Mutations in a minibinder designed against Drosophila CG2811

The target was the putative gamma-glutamylcyclotransferase CG2811 from Drosophila melanogaster.

Target sequence: MAEKLRMAARVFVYGTLKRGEPNHHWLTKKENGQARFLGRGKTETKFPLVVGTRYNIPFLLARPGEGNHIEGEVYEVDETMLSKLDILEDYPDYYDREQQTILMEQNETIQCWLYLIRNFPDKMLAKELLISYHNTPERPYNEKSVRTVSARDDLSY

Starting binder sequence: MEPAPSADDFTFEELVELLEDLERFFGFPSKRGKRIFRKMQSMERNGTLTPEEEKELKQEIYDYFFGRI

Predicted structure:
């Protein structure tokens, strides 16, 4: 109770943690702390959002001005949850985060933490640049039928 | 709501292959990545991990590779 009231960080999620996406449960597990859904929005700055591997894993690439205004969800989180998200994204070594302006559906703007990868192979920019990530029948997240292909081939995809 | 995929949907060998391929493509710039890799190497040499430790290592590799916000 008190931690939710004392700590308010806003985090923008655009991938597997969104409602209805495969890892949303990470935000609802009580042992991970508290997350409160604030609404849907999109990034004011354009970014390349791509999927990599046959497992439909999203990557947000640190090339501001390229790609699209990325659709996602905003959560208010306590310090425990923010710490768990940092661990999940291996911040700051694998993913970094920065404050970014999110335009909410009601045309309000708010500042949110945004996780993105700064060190990536340039060939990832040649992939399809998404507006919104979804686990779809065409690109299913973690589907067993595609696990017979080596990860080496997926990363080259 | 459908159940989320889990580390149990992979064999340990599949997750090890993914971690090795990820290392080659992105490197291991973090202490977490290097720690996971060392645990994996220790298991390969000695087979010393308990079933619970192996399950935890699978989950760590899965989260490192598949966990994305």
């Amino acid at each position: 109770m008190a931690e939710k009231l004392r700590m308010a960080a806003r985090v923008f999620v655009y991938g597997t943690l969104k409602r209805g996406e495969p890892n949303h449960h990470w935000l609802t597990k009580k042992e991970n702390g508290q997350a409160r859904f604030l609404g849907r929005g999109k990034t004011e700055t354009k970014f390349p959002l791509v999927v990599g591997t046959r497992y439909n894993i999203p990557f947000l690439l640190a090339r501001p001005g390229e790609g699209n205004h990325i659709e996602g969800e905003v959560y208010e989180v306590d310090e425990t949850m923010l710490s768990k998200l940092d661990i999940l994204e291996d911040y700051p070594d694998y993913y970094d985060r920065e404050q970014q302006t999110i335009l909410m559906e009601q045309n309000e703007t708010i500042q949110c933490w945004l996780y993105l990868i700064r060190n990536f192979p340039d060939k990832m920019l040649a992939k399809e640049l998404l507006i919104s990530y979804h686990n779809t029948p065409e690109r299913p997240y973690n589907e067993k039928s595609v696990r017979t292909v080596s990860a080496r081939d997926d990363l080259s995809y | 709501m459908e159940p989320a995929p889990s580390a149990d949907d992979f064999t340990f060998e599949e997750l090890v292959e993914l971690l090795e391929d990820l290392e080659r493509f992105f490197g291991f710039p973090s202490k977490r990545g290097k720690r996971i890799f060392r645990k994996m190497q220790s298991m390969e040499r000695n087979g010393t991990l308990t079933p619970e430790e192996e399950k935890e290592l699978k989950q760590e590799i899965y989260d490192y590779f598949f966990g994305r916000i």

Every structure and binding outcome described here came from computational prediction, and none was measured.

The first variant changed Arg24 to Asn in the binder's first helix, and it scored level with the starting design. Neither the long, charged side chain nor the short, neutral one gave a reliable placement on the target, so there were no contacts to compare. The starting design remained the current lead.

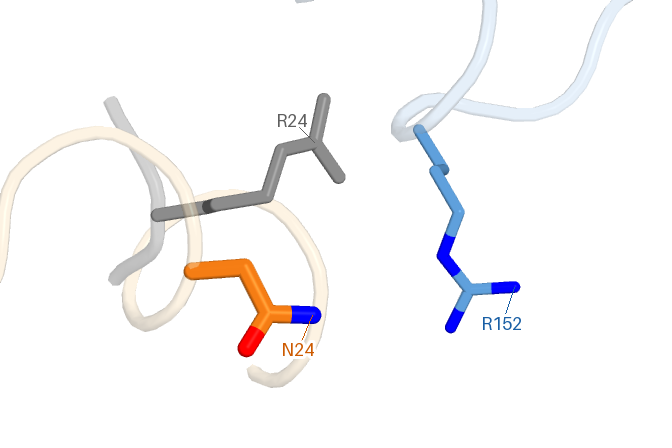
Binder Arg24 to Asn near target Arg152, with the old binder overlaid on the new pose, the old side chain gray, the new one orange and the target's residues blue. Each close-up shows one of several predicted models, with close polar atoms joined by dashes; a bond that most other predictions lack is treated as absent in the text.

Changing Phe65 to Tyr, in the third helix, was predicted to strengthen binding greatly. The binder now took up a defined position, with Tyr65 hydrogen bonding to target Thr53 and resting against target Tyr55 and Ile57. Tyrosine adds only a hydroxyl to the ring, so this site probably rewarded an aromatic group that could also reach a polar partner. This variant became the current lead.

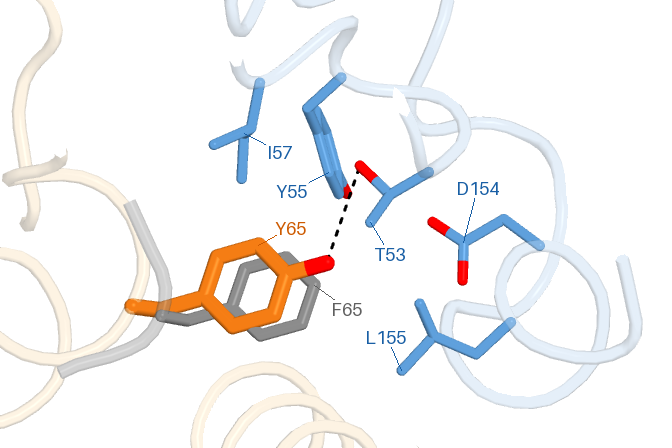
Binder Phe65 to Tyr, with target Thr53, Tyr55 and Ile57.

Next came Phe26 to Met in the first helix and Gly67 to Ala in the C-terminal loop, which together left the score about where it was. Met26 kept the ring's contacts with target Tyr94 and Ile117 and added Phe59. Ala67 leaned on target Asn23 and Leu88, which glycine had only grazed. The added contacts brought no net advantage, and neither mutation was kept.

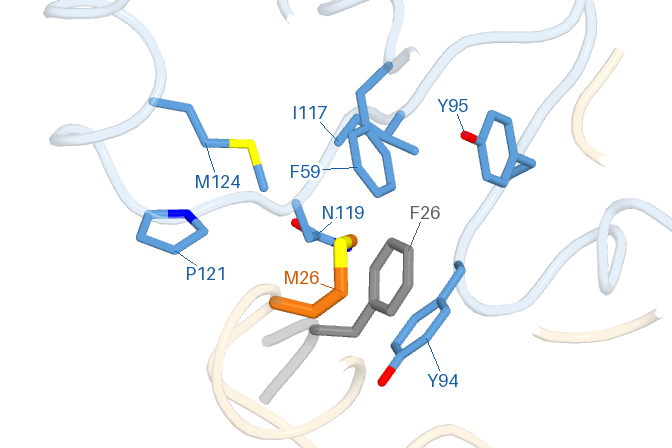
Binder Phe26 to Met, with target Phe59, Tyr94 and Ile117.

A variant combining Arg32 to Phe in the second helix with Tyr62 to Arg in the third scored below the current lead. Arg32 had hydrogen bonded to the backbone of target Ile87. Phenylalanine's side chain could not, though it still touched target Asp90 and its backbone bonded to target Asp93. Position 62 traded a hydrogen bond with target Asn142 for one with target Asn23. Either lost bond could have mattered, and the pair was dropped.

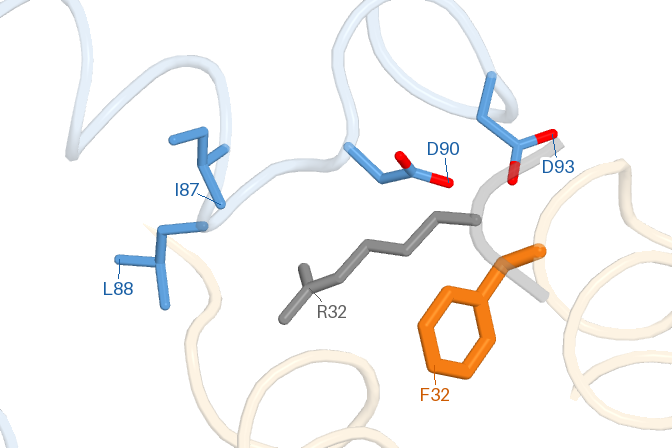
Binder Arg32 to Phe, with target Ile87, Asp90 and Asp93.

At the binder's C-terminus, Ile69 to Met was inferior by the score. Isoleucine had nestled among target Val13, Tyr14, Glu89 and Tyr115. Methionine kept those neighbours and reached target Leu17, but its backbone hydrogen bond moved from target Gly15 to Thr16, and the whole binder shifted. The longer, unbranched chain may have fitted this pocket less well, and Ile69 stayed.

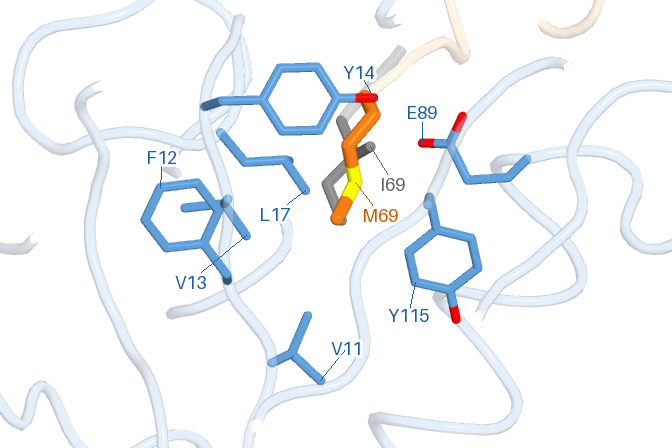
Binder Ile69 to Met, with target Val13, Tyr14, Leu17, Glu89 and Tyr115.

Asp21 to Glu in the first helix, together with Tyr64 to Ile in the third, scored above the current lead. Asp21 had sat near the like charge of target Asp154, whereas the longer glutamate formed a salt bridge with target Arg54. Ile64 stayed against target Tyr94 but gave up tyrosine's hydrogen bond to target Asp90. Exchanging repulsion for attraction was a plausible reason for the gain, although neither mutation was tested alone. Both were carried forward.

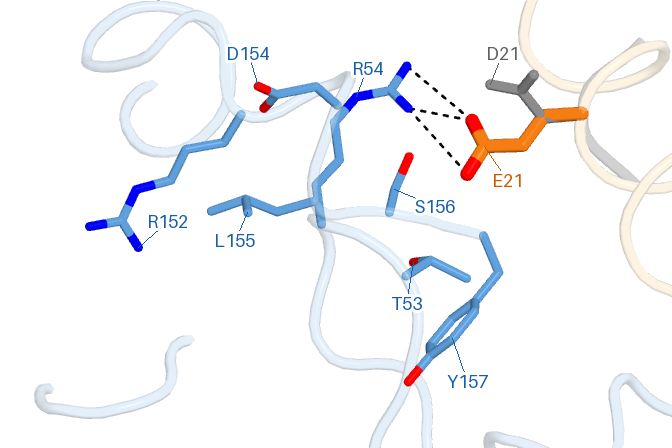
Binder Asp21 to Glu, with target Arg54 and Asp154.

The pairing of Phe10 to Ile, in the N-terminal loop, with Phe66 to Tyr, in the third helix, was predicted to weaken binding severely. Both phenylalanines had touched target Tyr55, and Phe66 had also lain against target Ile57, Tyr141 and Asn142. After the change, the binder could no longer be placed with confidence. Perhaps the new hydroxyl had no room, or the ring at position 10 was missed. Both mutations were discarded.

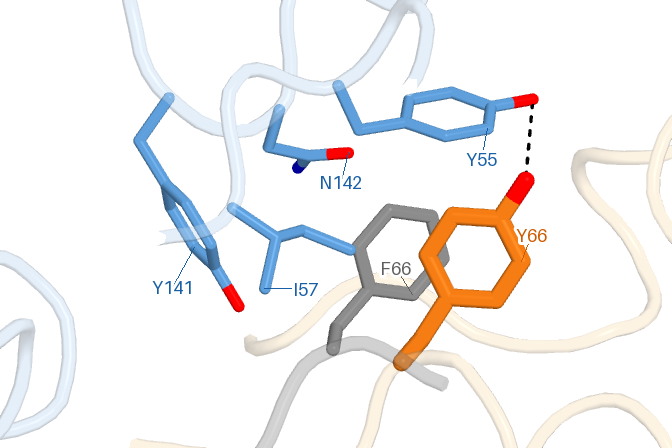
Binder Phe66 to Tyr, with target Tyr55, Ile57, Tyr141 and Asn142.

On its own, Arg32 to Met scored below the current lead. Methionine made a backbone hydrogen bond to target Asp90 but lost arginine's bond to the backbone of target Ile87. As the earlier phenylalanine variant had suggested, this acidic patch seemed to prefer a positively charged hydrogen bond donor, and Arg32 was retained.

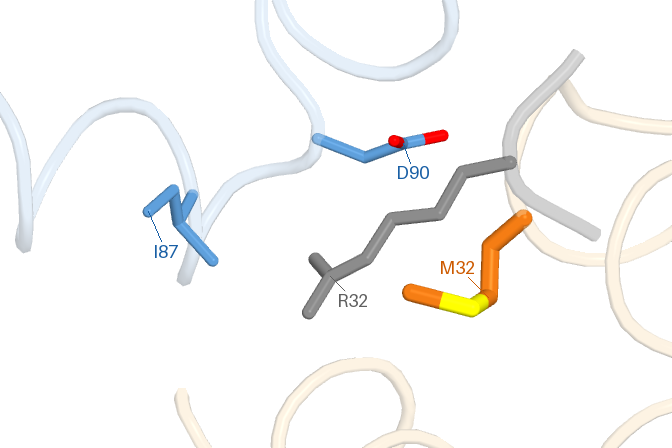
Binder Arg32 to Met, with target Ile87 and Asp90.

Phe26 to Met was then paired with Pro29 to Ala, in the loop after the first helix, and predicted binding was essentially unchanged. Met26 added target Phe59 and Met124 to its neighbours, while binder Phe25 slipped away from target Ile117, Phe120 and Pro121, possibly an even trade. Position 29 only brushed target Tyr94 with either residue. The current lead stood.

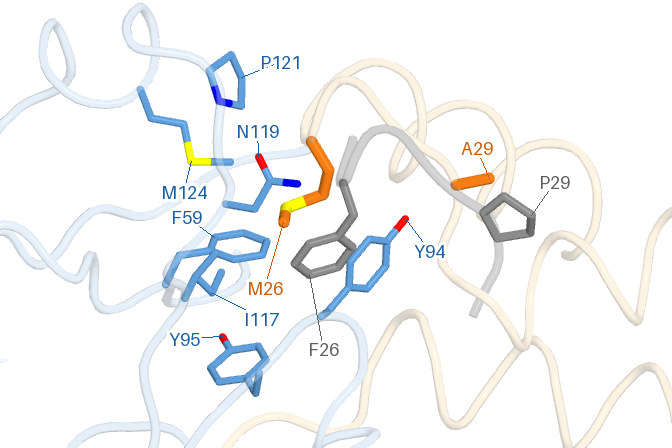
Binder Phe26 to Met and Pro29 to Ala, with target Phe59, Tyr94, Ile117 and Met124.

With Glu44 to Leu in the second helix and Tyr62 to Phe in the third, the design was inferior by the score. Position 44 had no lasting contact with the target before or after. Removing the hydroxyl at position 62 erased the hydrogen bond to target Asn142, which seemed the likelier cause, though an effect of Leu44 on the binder itself could not be excluded. Neither was adopted.

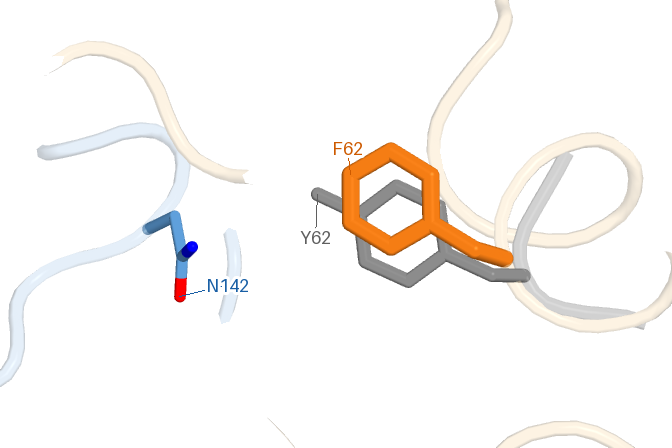
Binder Tyr62 to Phe, with target Asn142.

Two mutations in the first helix, Glu23 to Ile and Phe26 to Met, scored on a par with the current lead. Glu23 had scarcely reached target Tyr94, and isoleucine found no steady partner. Met26 again spread across target Phe59, Tyr94, Ile117 and Met124, a largely hydrophobic surface that apparently accepted either a ring or a flexible nonpolar chain. The variant was set aside.

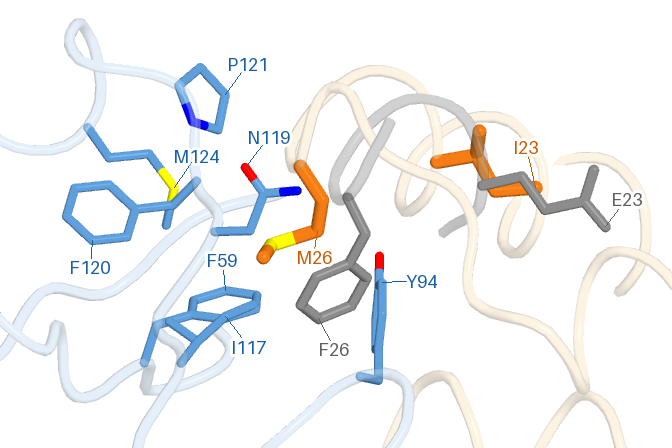
Binder Glu23 to Ile and Phe26 to Met, with target Phe59, Tyr94, Ile117 and Met124.

Replacing two adjacent rings, Phe25 to Met and Phe26 to Met, made no appreciable difference to the score. Phe25 had covered target Phe59, Ile117, Phe120, Pro121 and Met124. Met25 held on to target Phe59 and Met124 and turned toward Gly52 and Thr53, while binder Met26 still met target Tyr94 and Ile117. Hydrophobic coverage seemed to matter more here than aromaticity. The current lead kept its phenylalanines.

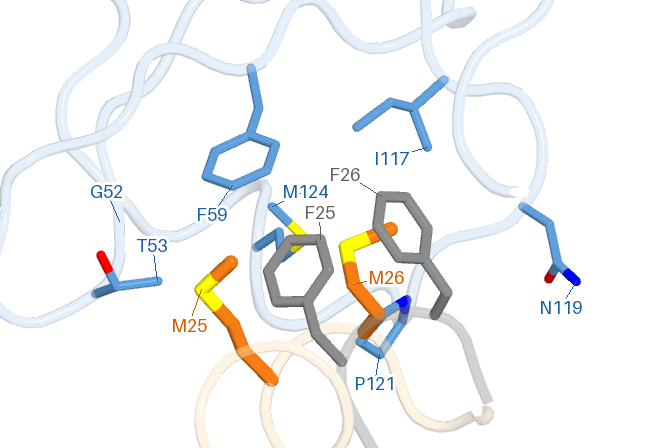
Binder Phe25 to Met and Phe26 to Met, with target Gly52, Thr53, Phe59, Ile117 and Met124.

Reverting Ile64 to Tyr while changing Ile69 to Val roughly matched the current lead. Tyr64 regained its hydrogen bond to target Asp90, and Val69 touched the same target side chains as isoleucine, consistent with a pocket suited to short, branched residues. The salt bridge from binder Glu21 to target Arg54 disappeared, so it was either dispensable or offset by other changes. Neither mutation went forward.

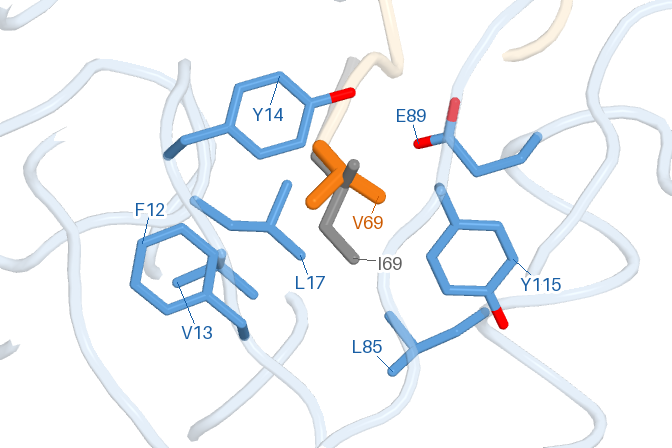
Binder Ile69 to Val, with target Val13, Tyr14, Glu89 and Tyr115.

Combining Glu23 to Ile with Tyr62 to Phe was predicted to weaken binding. Position 23 stayed at the fringe of target Tyr94, while Phe62 lost the hydrogen bond to target Asn142 and hardly met that residue. Ile23 had been tolerated earlier, and every variant lacking Tyr62 had fallen back, so the missing hydroxyl was the probable cause. The current lead was unchanged.

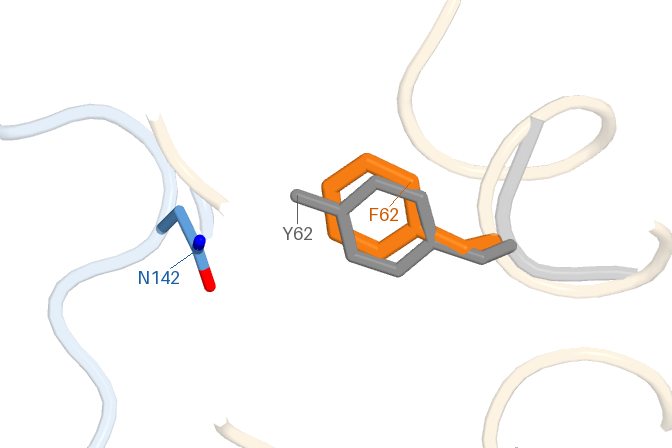
Binder Tyr62 to Phe, shown beside target Asn142.

In the N-terminal loop, Glu2 to Ala with Pro5 to Leu was slightly superior by the score. Glu2 had lacked a steady partner, whereas Ala2 touched target Glu143, perhaps helped by losing a like charge. Pro5 had met only target Asn142, but Leu5 lay along target Asn142, Glu143 and Lys144 and hydrogen bonded to Asn142 through its backbone. Unlike proline, leucine has a backbone NH to donate, which may have helped. The two contributions could not be separated, and both mutations were kept.

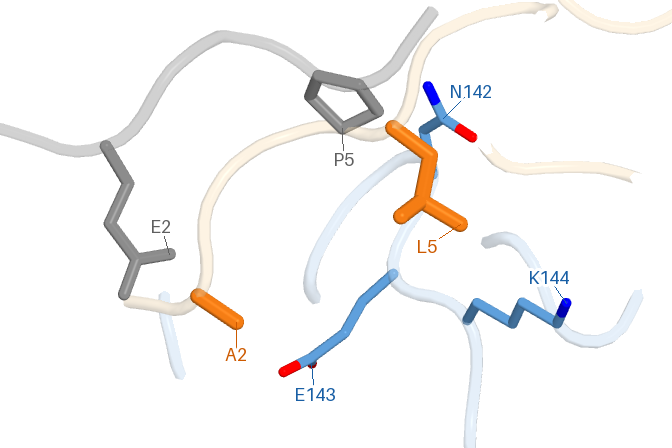
Binder Glu2 to Ala and Pro5 to Leu, with target Asn142, Glu143 and Lys144.

That variant was the best design overall: MAPALSADDFTFEELVELLEELERFFGFPSKRGKRIFRKMQSMERNGTLTPEEEKELKQEIYDIYFGRI

It carried Glu2 to Ala, Pro5 to Leu, Asp21 to Glu, Tyr64 to Ile and Phe65 to Tyr. It scored far above the starting design, although confidence in its predicted interface was only moderate.

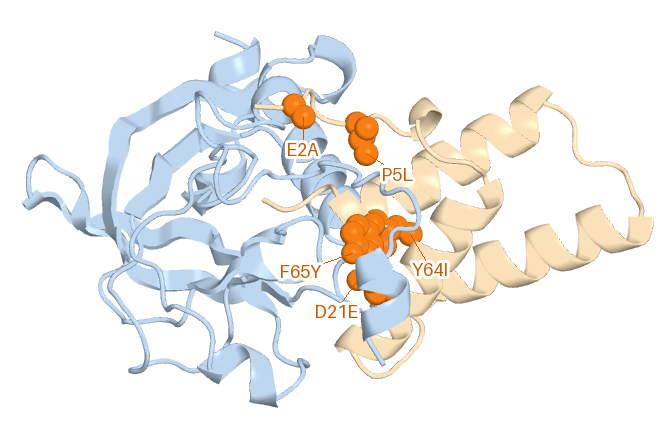
The whole final complex, with the target pale blue, the binder pale orange and the side chains that differ from the start as orange spheres.

Above all, the predictions favored tyrosine at binder position 65, bonded to target Thr53 and lying against target Tyr55 and Ile57. They also favored hydrogen bond donors at binder positions 32 and 62: arginine for the backbone of target Ile87, and probably tyrosine for target Asn142. Binder positions 25 and 26 accepted phenylalanine or methionine on the hydrophobic surface around target Phe59 and Ile117, while position 69 suited isoleucine or valine. Evidence from paired mutations supported binder Glu21 with Ile64 and, more weakly, Ala2 with Leu5. The changes to avoid, by these predictions, were nonpolar residues at binder position 32, loss of Tyr62, methionine at 69, and especially the joint replacement of Phe10 and Phe66 with isoleucine and tyrosine.